# A helical minibinder against the phosphohistidine phosphatase SixA

A phenylalanine on a surface helix marked the binding site on the target, the phosphohistidine phosphatase SixA from Gammaproteobacteria. Around it lay small residues and a scattering of charges. Every structure and binding effect described here was computed, and none was measured.

Target sequence: MQIFVLRHGQAEPQQTTDEARNLTERGRAEVFSNIARSSVDLRELKEIWSSSLTRAQQTAHIVRDILSAQGSDILIKTTDLIAPESEPSILFESLQKANLPSVLLASHQPFVGKFLDLLCGKPLGTYSMDTSSLALVECEIVAAGCGELRWLRHVHGQ

Starting binder, 63 residues: SEAKEEAKQYLDIAEDLMLAAKAMEKMGNKSPEAQALIEEIRQLALASSEEGKQIQKEDEEAQ

In silico complex, binder last:
Amino acid sequence: MQIFVLRHGQAEPQQTTDEARNLTERGRAEVFSNIARSSVDLRELKEIWSSSLTRAQQTAHIVRDILSAQGSDILIKTTDLIAPESEPSILFESLQKANLPSVLLASHQPFVGKFLDLLCGKPLGTYSMDTSSLALVECEIVAAGCGELRWLRHVHGQ
Amino acid sequence: SEAKEEAKQYLDIAEDLMLAAKAMEKMGNKSPEAQALIEEIRQLALASSEEGKQIQKEDEEAQ
Repeated sequence: MQIFVLRHGQAEPQQTTDEARNLTERGRAEVFSNIARSSVDLRELKEIWSSSLTRAQQTAHIVRDILSAQGSDILIKTTDLIAPESEPSILFESLQKANLPSVLLASHQPFVGKFLDLLCGKPLGTYSMDTSSLALVECEIVAAGCGELRWLRHVHGQ
Repeated sequence: SEAKEEAKQYLDIAEDLMLAAKAMEKMGNKSPEAQALIEEIRQLALASSEEGKQIQKEDEEAQ
């Protein structure tokens, strides 16, 4: 199974609720940039799982729009299992049961860093994801320590 | 400097987005949805380029 882990783009400061924070113009540009650079890796993607937070939904829609323009038919599924404070081990069971060839997770820190650490068998705090960072993990079994990080791509820096 | 690094980040984004828009045009998808997306990417590239250049200008004036 290929698991793409995407942290949402840069978002505006809270003005009403945290849930309602929109991506900035720069946040949109950065998501577009990193996804376009990775489009070959994403060519077989069929399903995106997003948190319900506006910034994650907007990020997921950018991914779908790019891939749809390239001929992919993408389903976006909303789940609370990838909210910022969610426990990554609960997501492992859902991913295993879904039995998808690939999936992209549009989520947040601290969840995305903890998910990578736990799935790849690393100490907590090992992987850091900037906004719009994209990682690819491959695993036969979705369980702690069973994943192999293929790459982690930041928009800025390498 | 922080200003020089920030300007470079904006200019790099602009270059990446222009390359992406060009690649998508070469794919030949002429649907209104694909054309609107390509235009959005171009506008984001222009905005990023303008911001990067403005940061450079302000940094040079401050020296």

That phenylalanine was target Phe32. At the start it was met by Leu17 from the binder's helix 1 and by Leu37, Glu40, Ile41 and Leu44 from helix 2. Each round mutated the parent, meaning the best binder so far, and was compared with it.

## Either side of target Phe32

Round 1 introduced p.Leu44Pro, and predicted binding became far looser. Binder Leu44 had rested against target Glu25, Arg28, Ala29 and Phe32, whereas the variant could not be placed reliably. Proline lacks a backbone NH and probably distorted helix 2, besides removing much of the leucine's nonpolar surface.

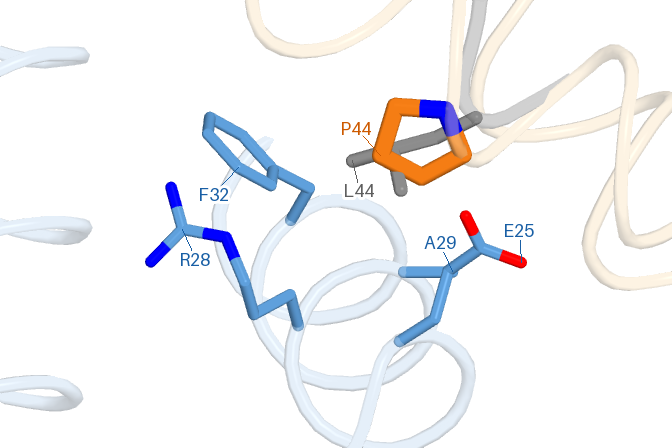
The p.Leu44Pro variant is laid onto the parent's pose by target Glu25, Arg28, Ala29 and Phe32, with the old side chain gray, the new one orange and target residues blue. The close-ups each come from a single predicted structure, whose polar contacts are dashed; the description keeps to bonds found in a majority of the models.

When p.Ala20Leu was introduced in round 2, the predicted complex was tighter. The helix 1 alanine had only grazed target Ala36, while leucine lay against both Ala36 and Ile66, apparently filling a nonpolar gap. This variant became the parent.

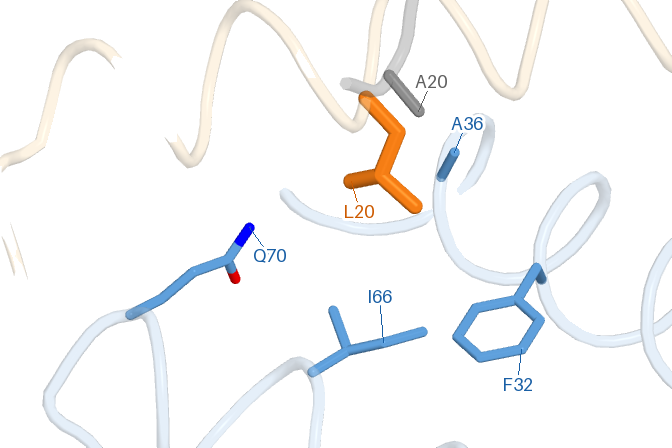
The p.Ala20Leu site is shown with target Phe32, Ala36, Ile66 and Gln70.

## Helix 1 at target Arg26 and Ser33

In round 3, the p.Tyr10Phe variant showed essentially unchanged predicted binding. Without the hydroxyl, the ring still leaned on target Arg26 but no longer hydrogen-bonded to it. Binder Gln9 switched its hydrogen bond from Arg26 to target His156, and binder Asn29 lost one to the target Ala69 backbone. The hydroxyl seemed dispensable, but the mutation was not kept.

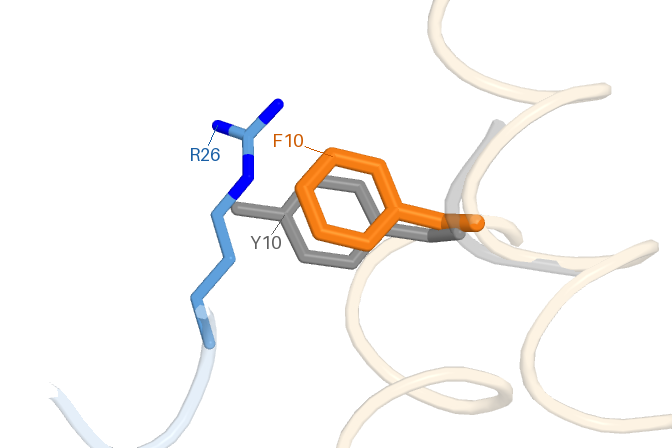
The p.Tyr10Phe site is shown with target Arg26.

The computed verdict on p.Asp16Leu, in round 4, was greatly reduced binding. Binder Asp16 had hydrogen-bonded to target Ser33 and formed a salt bridge with Arg37. Leucine could do neither and made no lasting contact, and the binder adopted a different pose. The aspartate probably helped hold helix 1 in register.

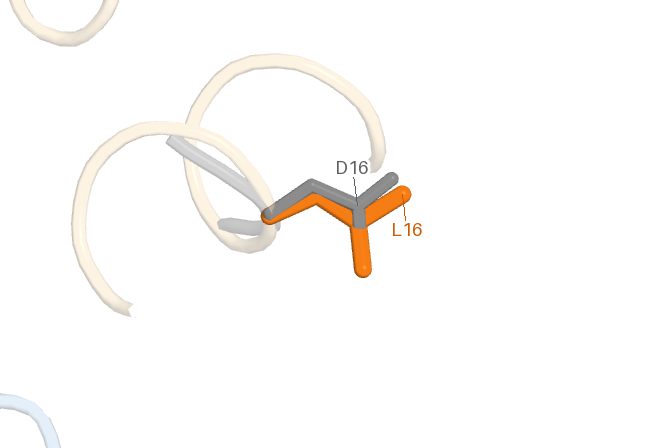
For p.Asp16Leu, the parent binder is laid onto the variant's pose, with no target residue near enough to draw.

With p.Tyr10Ile in round 5, predicted binding held steady. Isoleucine still touched target Arg26, which lost its hydrogen bonds to binder positions 9 and 10 but gained a salt bridge with binder Glu51. An aromatic ring appeared unnecessary, and the parent stayed.

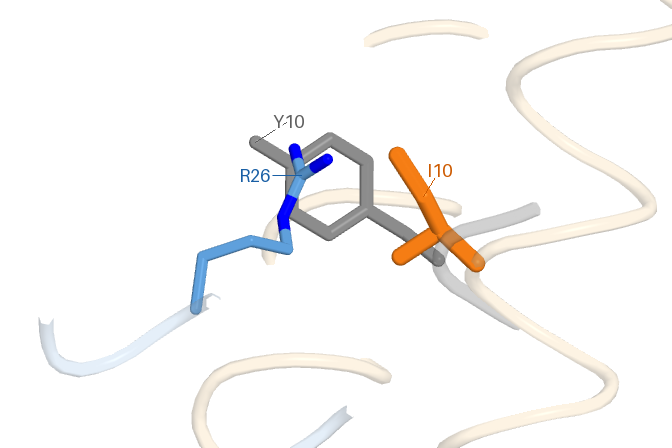
The p.Tyr10Ile site is shown with target Arg26.

## Along the target helix from Glu25 to Ser33

When round 6 introduced p.Gln43Arg, the modelled complex was tighter. The helix 2 glutamine had made no persistent contact, but the longer, positive arginine formed a salt bridge with target Glu25, the likely source of the gain. Binder Gln9 also picked up a hydrogen bond to target His156. Arg43 was carried forward.

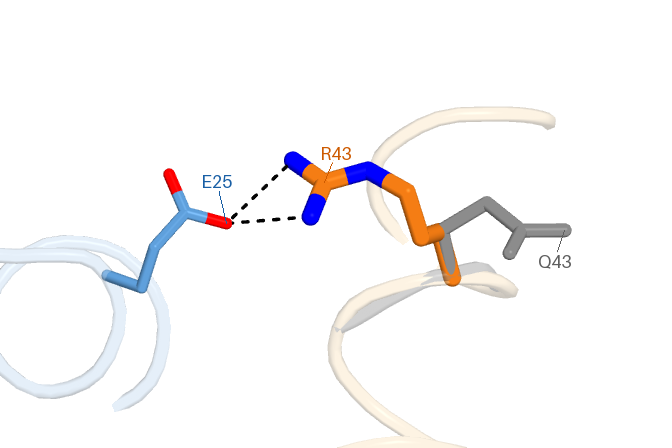
The p.Gln43Arg site is shown with target Glu25.

In round 7, the p.Glu5Ala + p.Leu17Glu + p.Leu37Asn + p.Leu44Met variant showed far poorer predicted binding, with no dependable placement. Binder Glu5 had no regular partner, but all three leucines had touched target Phe32. Putting a charge and a polar amide into that nonpolar cluster was plausibly costly, although no single mutation could be blamed.

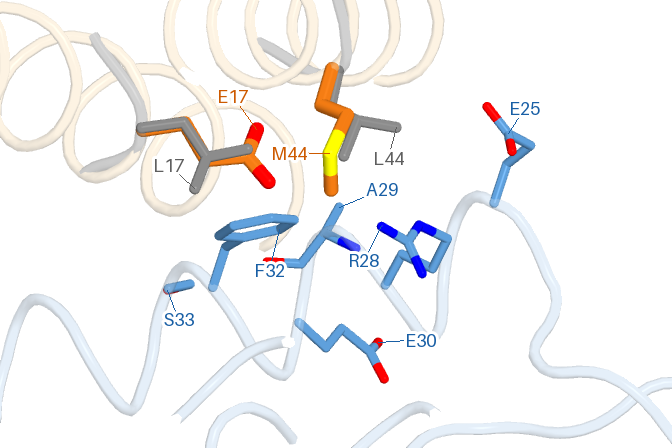
The p.Leu44Met and p.Leu17Glu sites are laid onto the parent's pose by target Glu25, Arg28, Ala29, Glu30, Phe32 and Ser33.

The verdict on p.Tyr10Met in round 8 was little change in predicted binding. Methionine kept contact with target Arg26 without the hydrogen bond. Binder Asp12 and Asp16 engaged target His156 as Gln9 lost its hydrogen bond there, and Asp16 lost its salt bridge to target Arg37. The parent was retained.

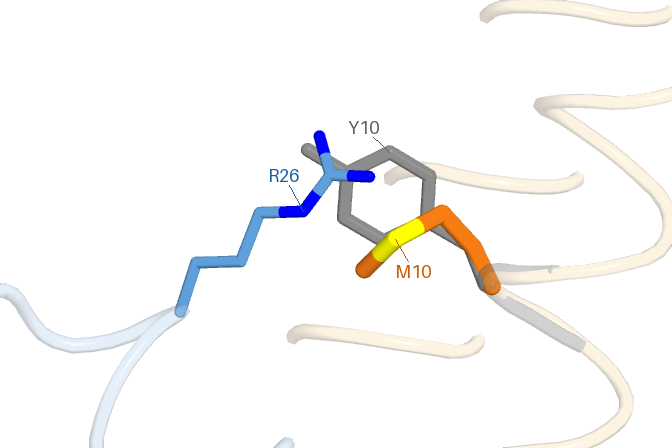
The p.Tyr10Met site is shown with target Arg26.

Round 9 brought p.Ile13Leu + p.Leu37Ile + p.Glu40Asp + p.Leu44Glu, and predicted binding was much looser. Binder Ile13 had fitted against target Ala29, Ser33 and Val155, and the other three had bordered Phe32. No trustworthy complex emerged. A carboxylate at position 44, beside the target's aromatic ring and acidic Glu25, was a likely liability, but the changes in shape may also have mattered.

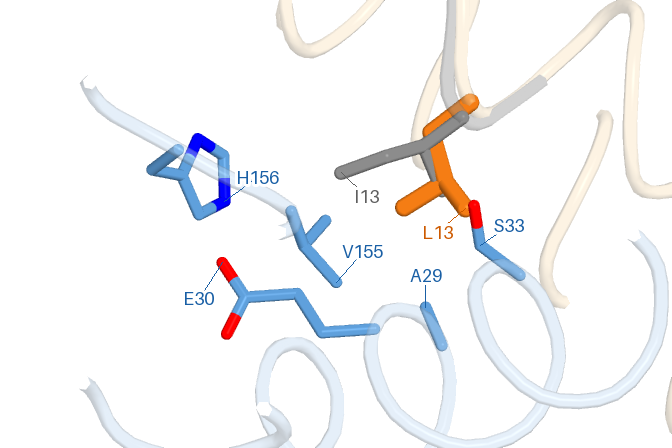
The p.Ile13Leu site is laid onto the parent's pose by target Ala29, Glu30, Ser33, Val155 and His156.

## The flanks at target Ala69 and Arg26

When p.Tyr10Met + p.Met24Ile + p.Met27Arg + p.Ala34Val was introduced in round 10, the predicted complex was tighter. Binder Ile24 settled against target Ala69, which methionine had only brushed. Binder Arg27 preserved the contact with target Gln70 and added hydrogen bonds to the backbones of Ala69 and Gln70, where carbonyls near a helix end suit a positive donor. Binder Met10 scarcely reached target Arg26, and Val34 had no regular contact. Elsewhere, binder Glu51 paired with target Arg26, while Asp16 lost its bridge to target Arg37. Positions 24 and 27 offered the likeliest explanation, though neither was tested alone. All four mutations entered the parent.

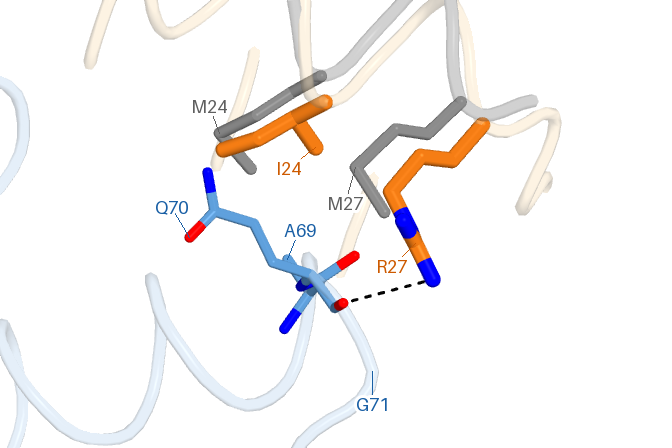
The p.Met27Arg and p.Met24Ile sites are shown with target Ala69, Gln70 and Gly71.

In round 11, the p.Met10Tyr variant showed about the same predicted binding. Tyrosine recovered its contact and hydrogen bond with target Arg26, and binder Asp16 regained its bridge to target Arg37, but binder Glu6 and Glu51 lost theirs to Arg26. That arginine apparently accepted alternative partners equally well. Met10 stayed.

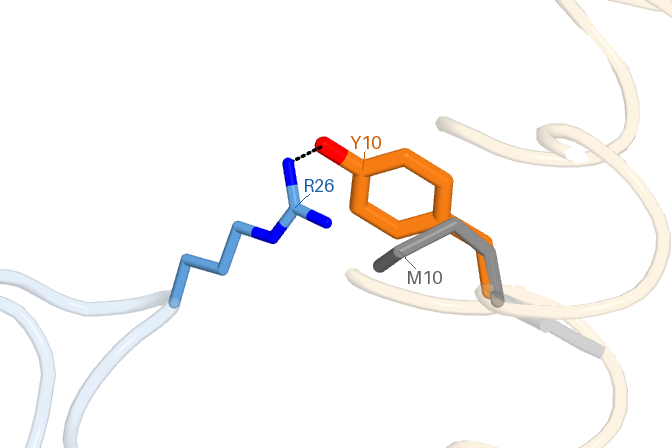
The p.Met10Tyr site is shown with target Arg26.

Round 12's computed verdict on p.Glu5Gln + p.Ile41Leu + p.Arg43Gln + p.Glu51Gln was sharply reduced binding, without a reliable arrangement on the target. The mutations removed the charges that had paired with target Glu25 and Arg26 and reshaped position 41 against Phe32. Earlier parents had docked with Gln43, so that reversion alone seemed an insufficient explanation.

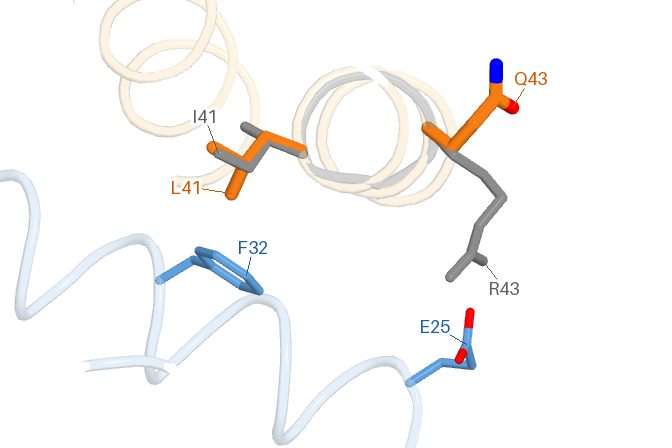
The p.Ile41Leu and p.Arg43Gln sites are laid onto the parent's pose by target Glu25 and Phe32.

## Helix 1 between target Ile66 and His156

With p.Leu20Phe in round 13, predicted binding was looser. The ring still met target Ala36 and Ile66, but binder Ile24 left target Ala69, and Asp16 lost close contact with target Ser33 and Arg37. New interactions, including a salt bridge from Asp16 to Arg37 and a contact from binder Val34 to Ala69, did not compensate. Phenylalanine was probably too bulky for a space that leucine fitted.

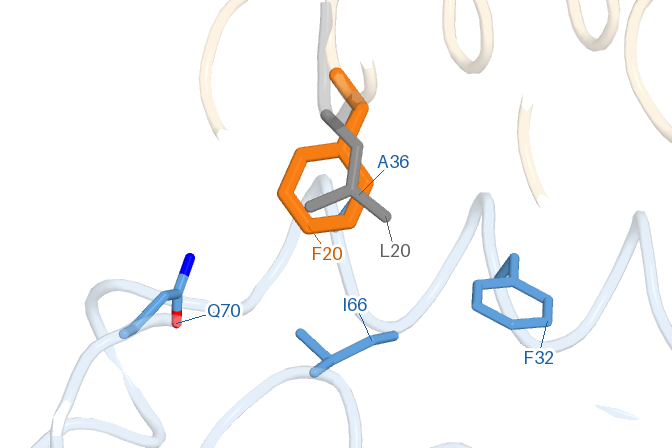
The p.Leu20Phe site is shown with target Phe32, Ala36, Ile66 and Gln70.

When p.Asp12His was introduced in round 14, the modelled complex was hardly different. The aspartate had lain against target His156, whereas histidine only skimmed target Arg37 and Gln158. Binder Asp16 recovered its salt bridge to Arg37. Position 12 looked peripheral, and the parent stood.

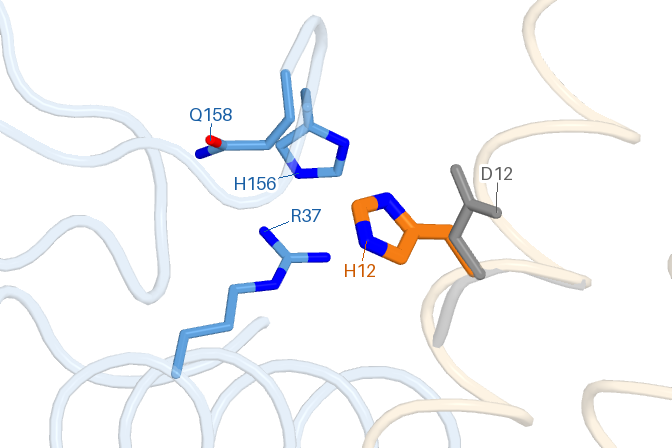
The p.Asp12His site is shown with target Arg37, His156 and Gln158.

In round 15, the p.Glu5Asp + p.Glu6Asp + p.Asp16Asn + p.Leu20Lys variant showed much poorer predicted binding. Binder position 5 remained unengaged, and Asp6 kept the salt bridge to target Arg26. Asn16 held its hydrogen bond to target Ser33 but lost His156 and Arg37. Lys20 retained target Ala36 but gave up Ile66, hydrogen-bonding to Ser39 and Gln70 instead. Binder Leu44 also lost target Glu25. Losing the charge at 16 and the nonpolar fit at 20 may both have contributed.

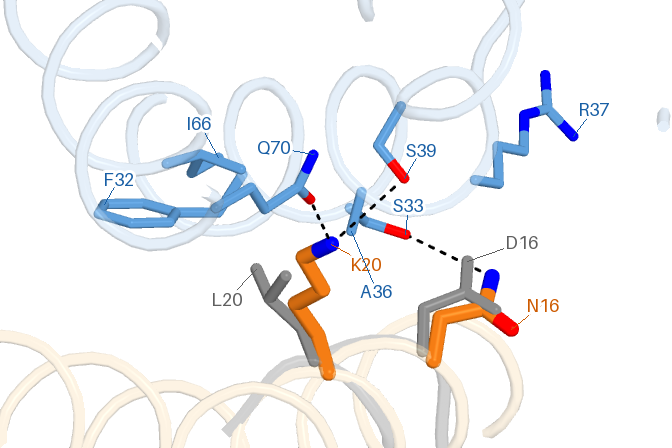
The p.Leu20Lys and p.Asp16Asn sites are shown with target Phe32, Ser33, Ala36, Arg37, Ser39, Ile66 and Gln70.

The verdict on p.Asp12Asn in round 16 was practically unchanged predicted binding. Asparagine touched target His156 as aspartate had, suggesting that the charge mattered little here. It was not adopted.

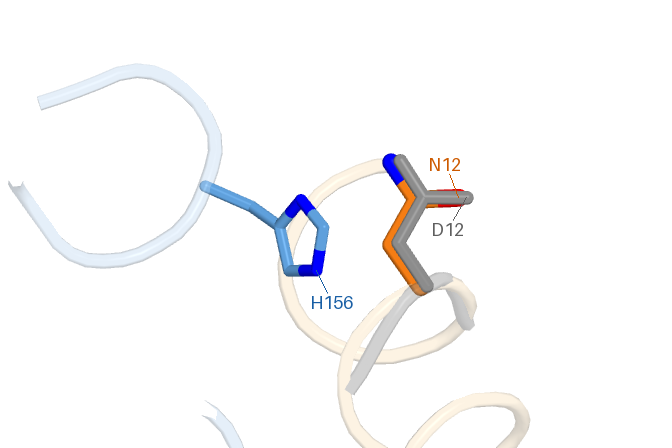
The p.Asp12Asn site is shown with target His156.

Round 17 introduced p.Asp16Leu + p.Leu17Phe + p.Leu20Glu + p.Glu40Met, and predicted binding was far looser, with no credible docking. The first mutation had already been damaging alone. The others enlarged a side chain facing target Ala29 and Phe32, put a charge at the Ala36 and Ile66 patch, and removed the acid paired with Arg28. Their separate costs remained unknown.

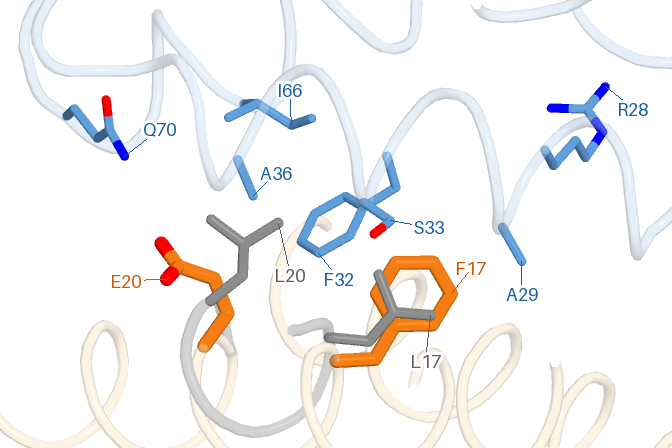
The p.Leu17Phe and p.Leu20Glu sites are shown with target Arg28, Ala29, Phe32, Ser33, Ala36, Ile66 and Gln70.

## Helix 2 at target Arg28

When p.Glu40Asp was introduced in round 18, the predicted complex was about as tight as before. The shorter acid kept the salt bridge to target Arg28 but no longer reached Phe32. Binder Arg43 came near the like-charged Arg28, Leu44 lost target Glu25, and Met10 met target Arg26 as Glu51 let go. This tolerance suggested that Asp40 alone had not caused the loss in round 9. Glu40 was retained.

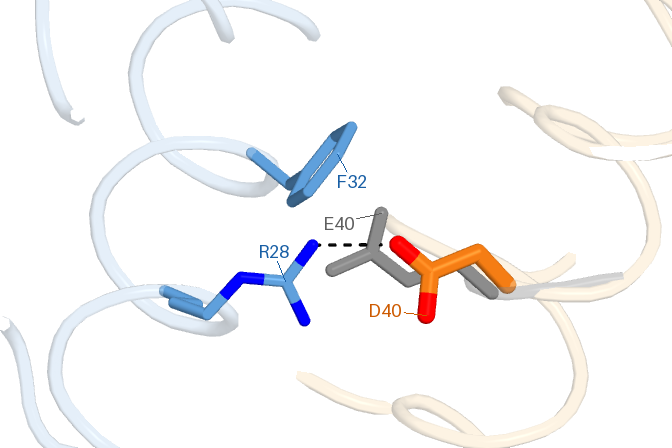
The p.Glu40Asp site is shown with target Arg28 and Phe32.

## What the SixA surface favored

The best design came from round 10 and carried p.Tyr10Met + p.Ala20Leu + p.Met24Ile + p.Met27Arg + p.Ala34Val + p.Gln43Arg. It had a confidently modelled interface and far better predicted binding than the start.

Final binder: SEAKEEAKQMLDIAEDLMLLAKAIEKRGNKSPEVQALIEEIRRLALASSEEGKQIQKEDEEAQ

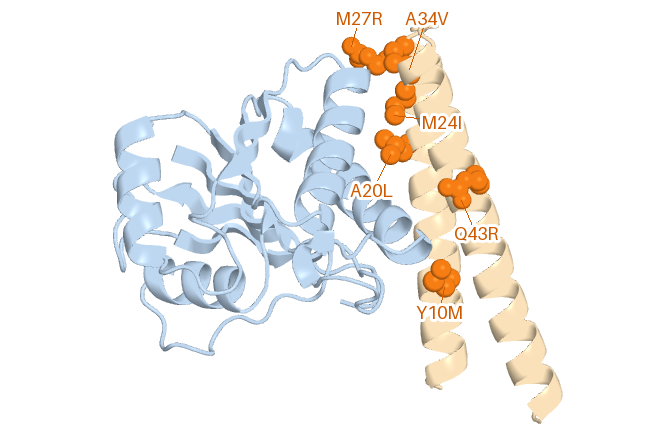
The whole final complex is shown with the target pale blue, the binder pale orange and side chains that differ from the start as orange spheres.

The predictions favored an aliphatic center, with binder Leu17, Leu37, Ile41 and Leu44 around target Phe32 and Ile13 over Ala29, though most of this evidence came from combined mutations. At target Ala36 and Ile66, binder position 20 did better with leucine than with alanine or phenylalanine.

Around that center, they favored matched polar groups on the binder: Asp16 at target Ser33 and Arg37, Arg43 opposite Glu25, and either acid at position 40 for Arg28. Ile24 and Arg27 belonged to a favorable set of changes near target Ala69 and Gln70. Binder positions 10 and 12 tolerated every single substitution tried. The changes to avoid, by these predictions, were proline at 44, leucine at 16, and combinations placing charged or polar side chains on the nonpolar center.